Client: The target is a BrnT family toxin from a Vulcanimicrobiota bacterium: MDEDDYRDDGYEWSEAKSADRMARSGFDFHAARRVLESDRYVERWDERHSGLDEERVVATGMLGPAYISVVYTPRGSRKRIISAFEADDDDIADFMVTYALE

My starting antibody Fv is: VH: EVQLLESGGGLVQPGGSLRLSCAASGFTFSSRRMNWVRQAPGKGLEWVSSISSSDSYTYYADSVKGRFTISRDNSKNTLYLQMNSLRAEDTAVYYCAGENRYFAMDVWGQGTTVTVSS VL: DIQMTQSPSSLSASVGDRVTITCRSSQRIRHKLNWYQQKPGKAPKLLIFVARQLQSGVPSRFRGSGSETDFTLTISGLQPEDSATYYCQQNNLYTSTFGGGTKVEIK

How does it sit?

Consultant: Every structure here is computed, and each change in binding is a model's judgment of the interface, with nothing measured. Numbering runs sequentially along each chain, and binder residues carry VH or VL.

CDR-H3 lies against the target strand containing E43, R44 and W45, while CDR-H2 meets the loop around target E55. CDR-L1 offers positive charges to target D39 and E43, CDR-L2 rests on the helix bearing V97 and T98, and CDR-L3 reaches W45, V57 and P74.

Client: What does VL H31->R + VL Y94->R do?

Consultant: It is predicted to be very harmful. In the parent, VL H31 hydrogen-bonds to target Y99 and the Y41 backbone, while VL Y94 only grazes P74 and G76. Arginine may be too long for the first site, but the model cannot place this design reliably, so that is conjecture.

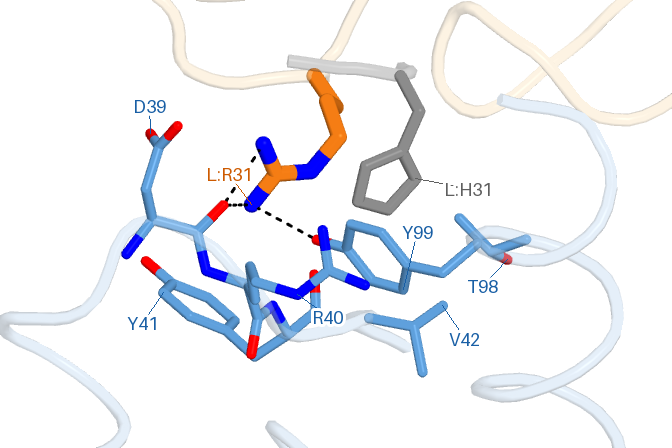
VL H31->R near target Y41, T98 and Y99, with the old side chain gray, the new one orange and target residues blue. Only one of the repeated predictions is pictured each time, with dashes for its possible hydrogen bonds; only those that persist from model to model count as bonds in the text.

Client: And VH S56->P + VL R30->K?

Consultant: Predicted affinity is lower. VL R30 hydrogen-bonds to target Y41 and forms a salt bridge with E43. Lysine gives up both and pairs with D39, so charge alone may not replace arginine's branched tip. The proline also loses a faint contact with target D53.

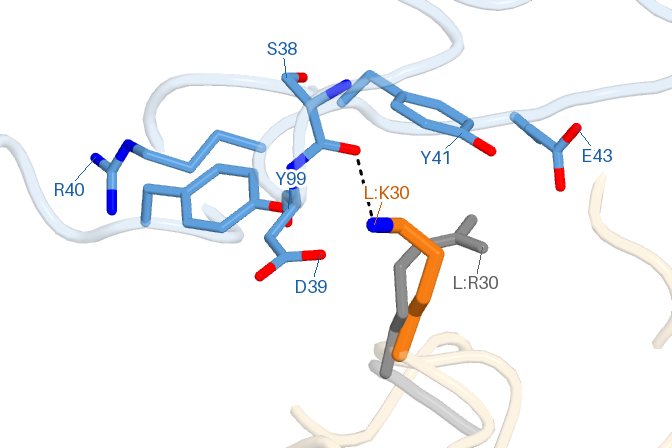
VL R30->K beside target D39, Y41 and E43.

Client: What about VH R101->G alone?

Consultant: That is computed to be unfavorable. This CDR-H3 arginine lies against target R44 and E47 and makes a backbone hydrogen bond with W45. Glycine leaves no dependable pose, perhaps because it removes the packing and loosens the loop.

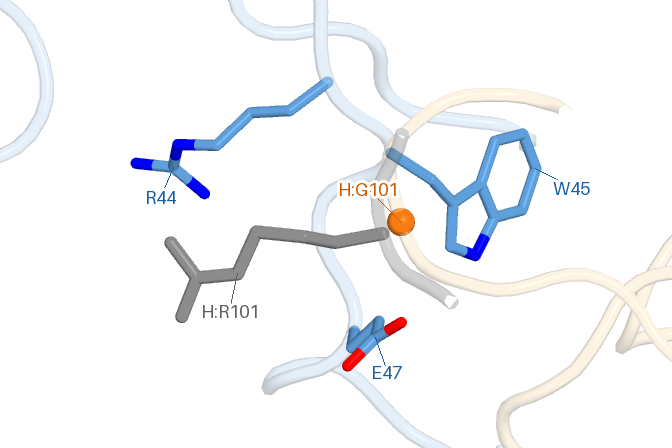
VH R101->G beside target R44, W45 and E47.

Client: How does VH Y57->R + VL R30->Q + VL H31->R fare?

Consultant: It is a poorer predicted binder. It replaces the VH ring lying on target E54 and E55, removes the charge facing E43, and again puts arginine at VL 31. The pose is too uncertain to show which matters.

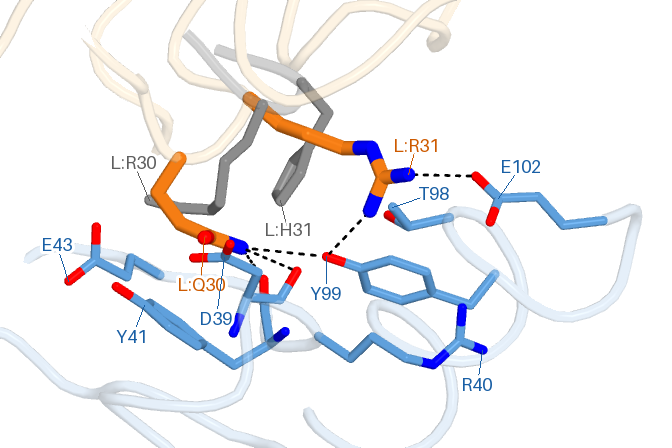
VL H31->R + VL R30->Q near target Y41, E43 and Y99.

Client: And VH S53->K + VH R101->K?

Consultant: That is less likely to bind, by the model. VH S53 just brushes target S50 and G51, where a long lysine might crowd the loop. VH 101 keeps its charge, but without a trustworthy pose I cannot blame either substitution.

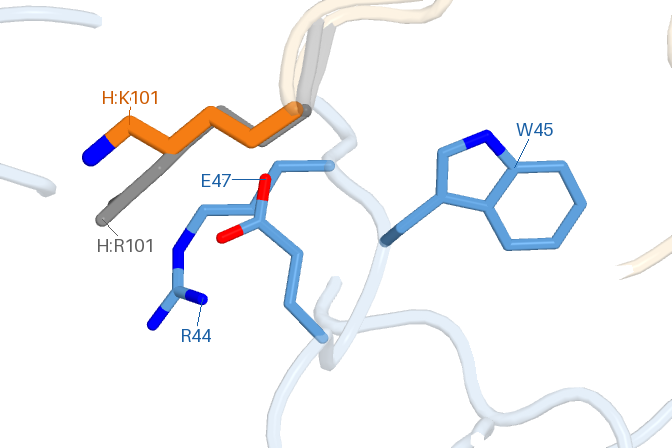
VH R101->K, laid onto the parent's pose, near target R44, W45 and E47.

Client: What of VH S31->V + VH S54->N + VH Y102->D?

Consultant: It is predicted to be harmful. VH S31 has no stable contact and VH S54 touches target G51, but VH Y102 lies on R44 and hydrogen-bonds to D94. Aspartate would lose the ring and might repel D94, though no reliable pose confirms this.

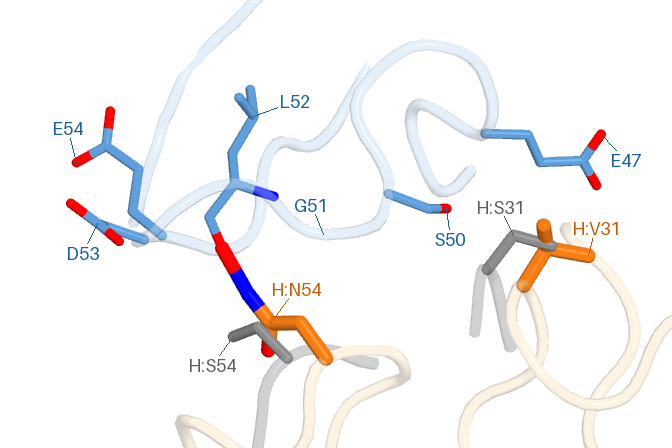
VH S54->N + VH S31->V near target E47, S50 and G51.

Client: How about VH S53->A + VL Q53->H?

Consultant: This is a better predicted binder and becomes the parent. VL Q53 only rests on target V97, whereas histidine also covers T98 and hydrogen-bonds to the D94 backbone. A polar ring plausibly suits that helix. The alanine has no lasting contact, though it could still contribute.

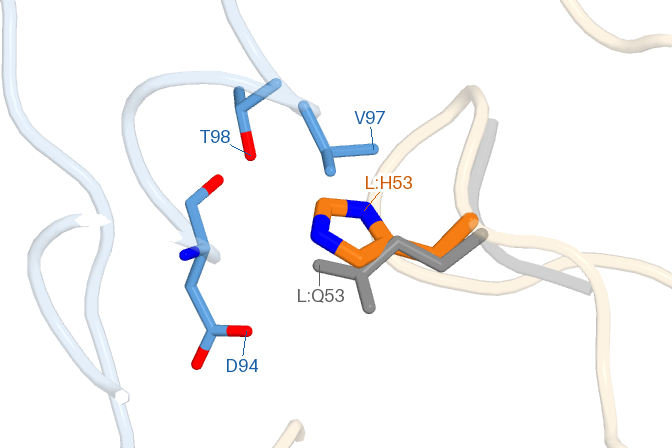
VL Q53->H beside target D94, V97 and T98.

Client: From there, VH R33->V + VH Y57->R + VL H53->Y?

Consultant: Predicted affinity drops, so the parent stays. Valine still touches target W45, but the VL tyrosine loses T98. VH 57 leaves target D53 through E55 for T73 and P74, bringing its new charge near R75. That repulsion may help offset the hydrogen bonds gained there and at E55.

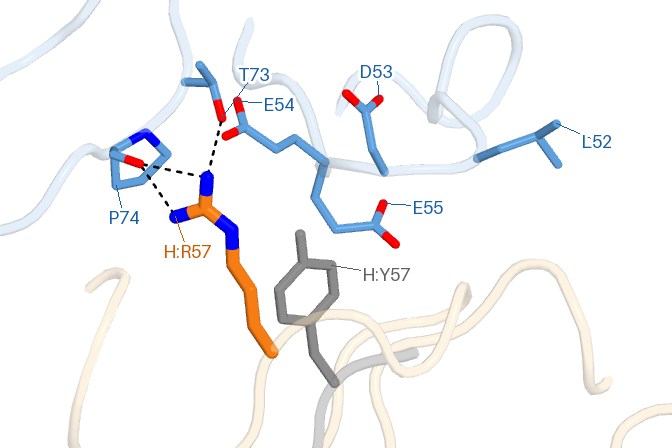
VH Y57->R among target D53, E54, E55, T73 and P74.

Client: And VL R30->K + VL Y94->L?

Consultant: The pair is computed to be unfavorable. Lysine again pairs with target D39, giving up the E43 salt bridge and Y41 hydrogen bond, while leucine loses a light touch on P74. The repetition suggests arginine fits VL 30 better.

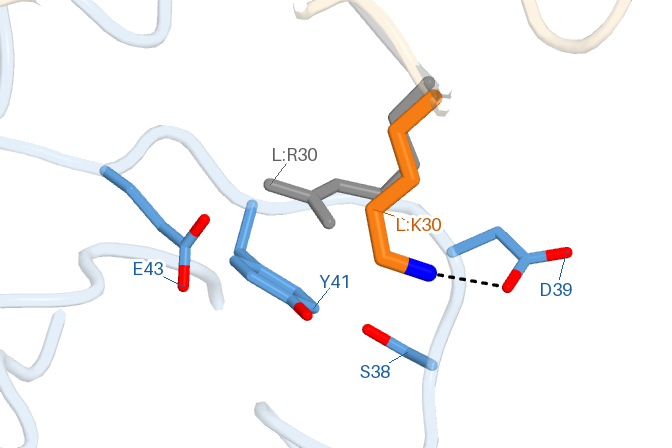
VL R30->K near target D39, Y41 and E43.

Client: What about VH S54->E + VH Y59->A + VL R30->V?

Consultant: It is a poorer predicted binder. Valine stays against target D39 and Y41 but cannot make arginine's polar bonds. Alanine removes a hydrogen bond to target E55, and glutamate adds negative charge beside an acidic loop. Any of these could cost.

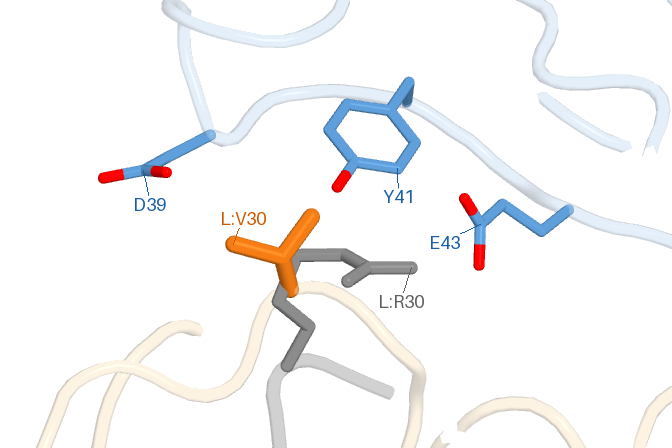
VL R30->V beside target D39, Y41 and E43.

Client: And VL Y94->F alone?

Consultant: It is predicted to be harmless, with no clear gain, so the parent stays. Phenylalanine settles more closely on target P74 at the tip of CDR-L3. The tyrosine hydroxyl appears dispensable.

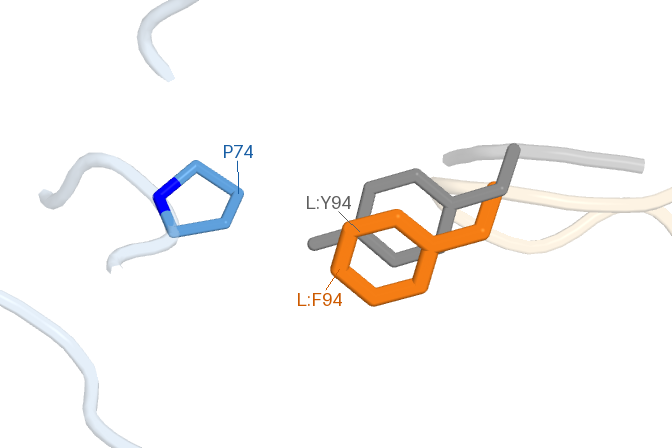
VL Y94->F beside target P74.

Client: How does VH Y57->H + VL H31->Y do?

Consultant: It is less likely to bind, by the model. The smaller VH ring loses backbone hydrogen bonds to target D53 and E54. The VL tyrosine keeps T98 and Y99 and reaches E102, but VL R52 stops packing against T98. The new bond apparently does not compensate.

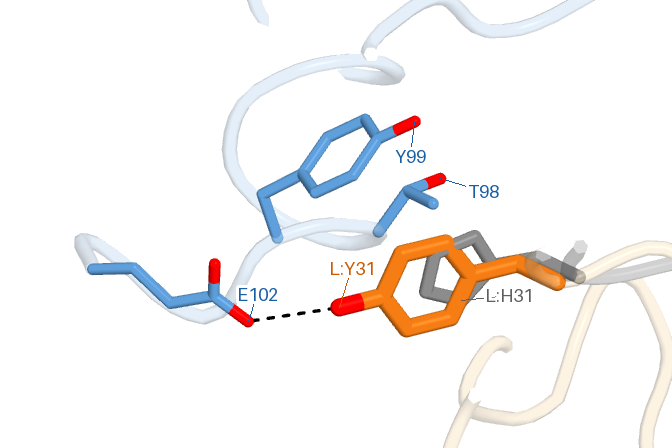
VL H31->Y near target T98, Y99 and E102.

Client: What about VH S31->K + VH R101->K + VL H31->N?

Consultant: Predicted affinity is higher, and all three carry forward. In this parent, VL H31 merely rests on target T98 and Y99. The compact asparagine hydrogen-bonds to Y99 and the Y41 backbone, as histidine does in the starting design. VH K101 keeps arginine's contacts, and VH K31 still only skims target E47. Asparagine offers the most visible explanation, but nothing isolates it.

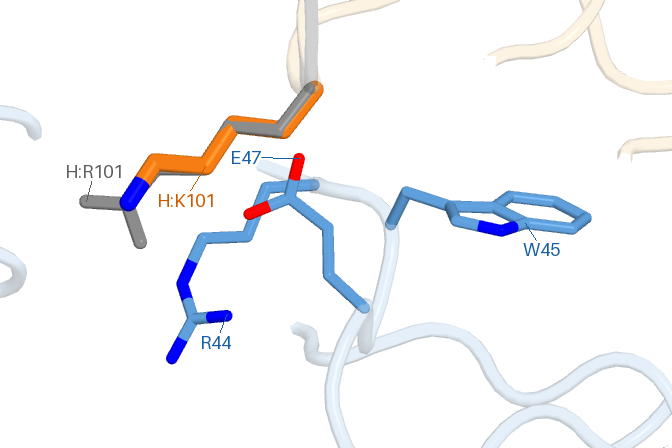
VH R101->K beside target R44, W45 and E47.

Client: And VH S52->Y + VH S56->M + VH F103->R?

Consultant: That is computed to be strongly unfavorable. In the parent, VH S52 touches target E55, VH S56 bonds to the L52 backbone, and VH F103 covers E43, R44 and W45. Replacing that ring with a positive charge beside R44 could be costly, but the model finds no convincing pose.

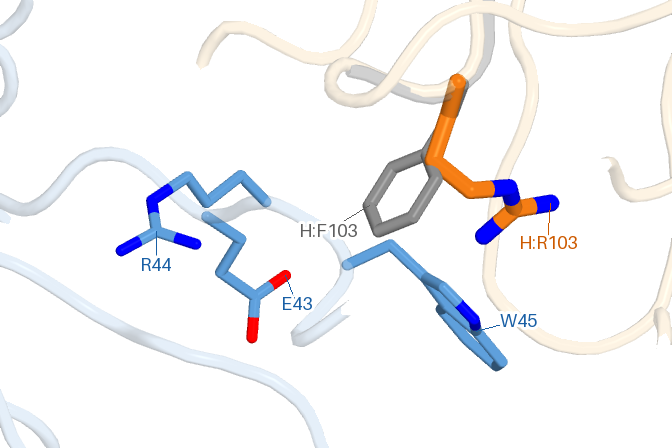
VH F103->R, laid onto the parent's pose, near target E43, R44 and W45.

Client: What does VH S52->Y do by itself?

Consultant: It is predicted to be helpful and gives the new parent. Serine reaches only target E55, while tyrosine spans E55 and W45, probably filling space beside the tryptophan. VH S54 gains a backbone hydrogen bond with E55 too. This points to the other substitutions as the previous design's problem.

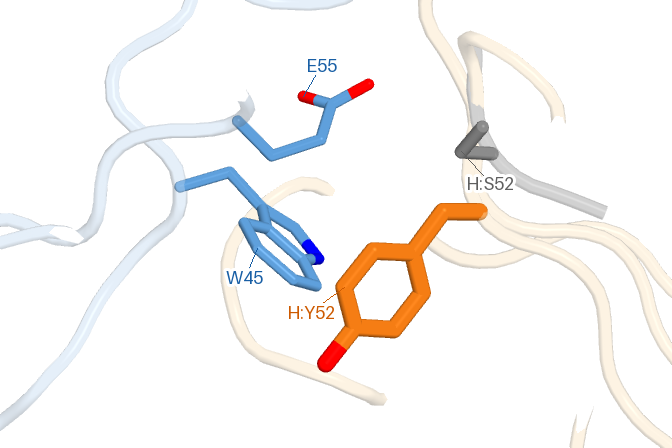
VH S52->Y beside target W45 and E55.

Client: And VL Y94->E?

Consultant: Predicted affinity is lower. Glutamate loses the glancing contacts with target P74 and G76, and VH K31 slips off S50. Since phenylalanine is tolerated, this site may prefer a ring to a negative charge against an acidic target.

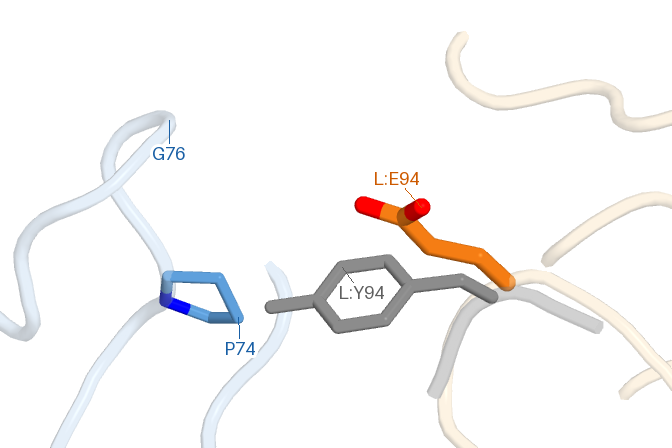
VL Y94->E near target P74 and G76.

Client: How about VH Y57->Q + VL T95->S?

Consultant: It is more likely to bind, by the model, and becomes the parent. By now VH Y57 has left target E55 and only grazes P74. Neither new residue holds a contact, so the contacts do not explain the gain.

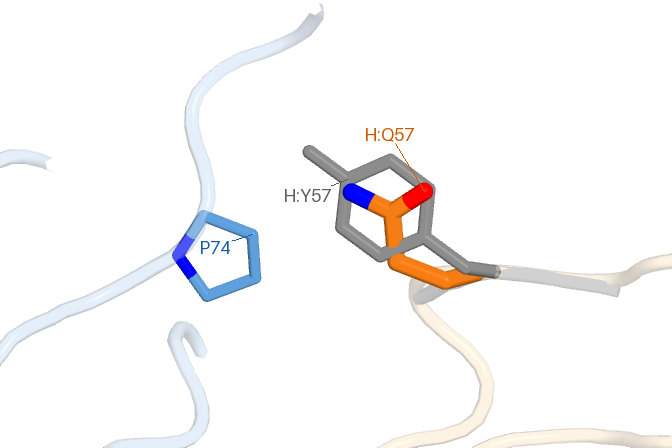
VH Y57->Q near target P74.

Client: And VH F103->Y + VL V50->H?

Consultant: That is a much poorer predicted binder. The tyrosine hydrogen-bonds to target E55 but leaves E43, and histidine moves from T98 to V42 and the E43 backbone. Meanwhile VH Y102 loses its bond to target D94, and VL L93 comes off W45. Larger, more polar groups seem to disturb the central fit, though their effects cannot be separated.

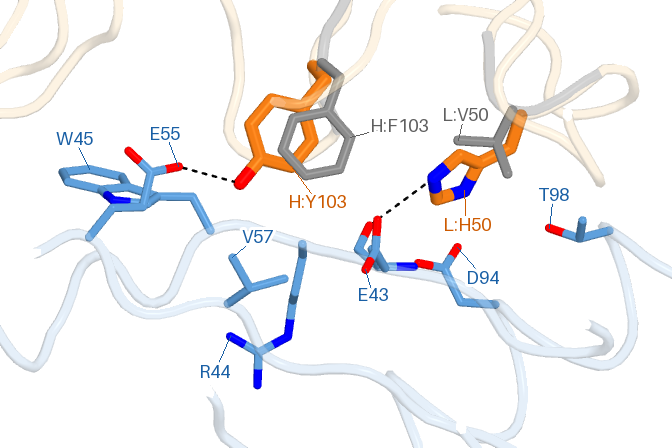
VH F103->Y + VL V50->H among target E43, R44, W45, E55 and T98.

Client: Which design is best overall?

Consultant: The one carrying VH S31->K + VH S52->Y + VH S53->A + VH Y57->Q + VH R101->K + VL H31->N + VL Q53->H + VL T95->S. It is a far better predicted binder than the start, with a confidently modelled interface: VH: EVQLLESGGGLVQPGGSLRLSCAASGFTFSKRRMNWVRQAPGKGLEWVSSIYASDSQTYYADSVKGRFTISRDNSKNTLYLQMNSLRAEDTAVYYCAGENKYFAMDVWGQGTTVTVSS VL: DIQMTQSPSSLSASVGDRVTITCRSSQRIRNKLNWYQQKPGKAPKLLIFVARHLQSGVPSRFRGSGSETDFTLTISGLQPEDSATYYCQQNNLYSSTFGGGTKVEIK

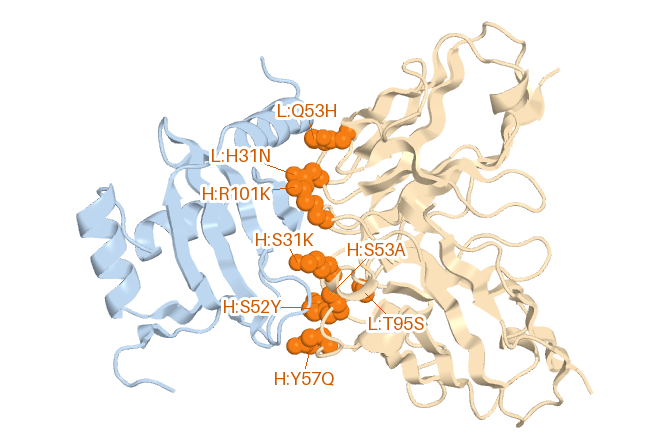
The whole final complex, with the target pale blue, the binder pale orange and side chains that differ from the start as orange spheres.

Client: So what does this target want?

Consultant: The predictions favor surrounding target W45 with rings and nonpolar groups: VH Y52, VH F103 and VL L93. Along that strand, they favor lysine or arginine at VH 101, reaching target E47, and VH Y102 spanning R44 and D94. Target D39, Y41 and E43 suit the positive VL R28, R30 and K32, with arginine specifically at VL 30. The target helix suits compact hydrogen-bonding side chains, VL N31 and H53, and P74 suits a ring at VL 94.

They disfavor glycine at VH 101 and glutamate at VL 94. Less certainly, because these come only in combinations, they argue against arginine or tyrosine at VL 31, arginine at VH 57, aspartate at VH 102, and more polar replacements for VH F103 or VL V50.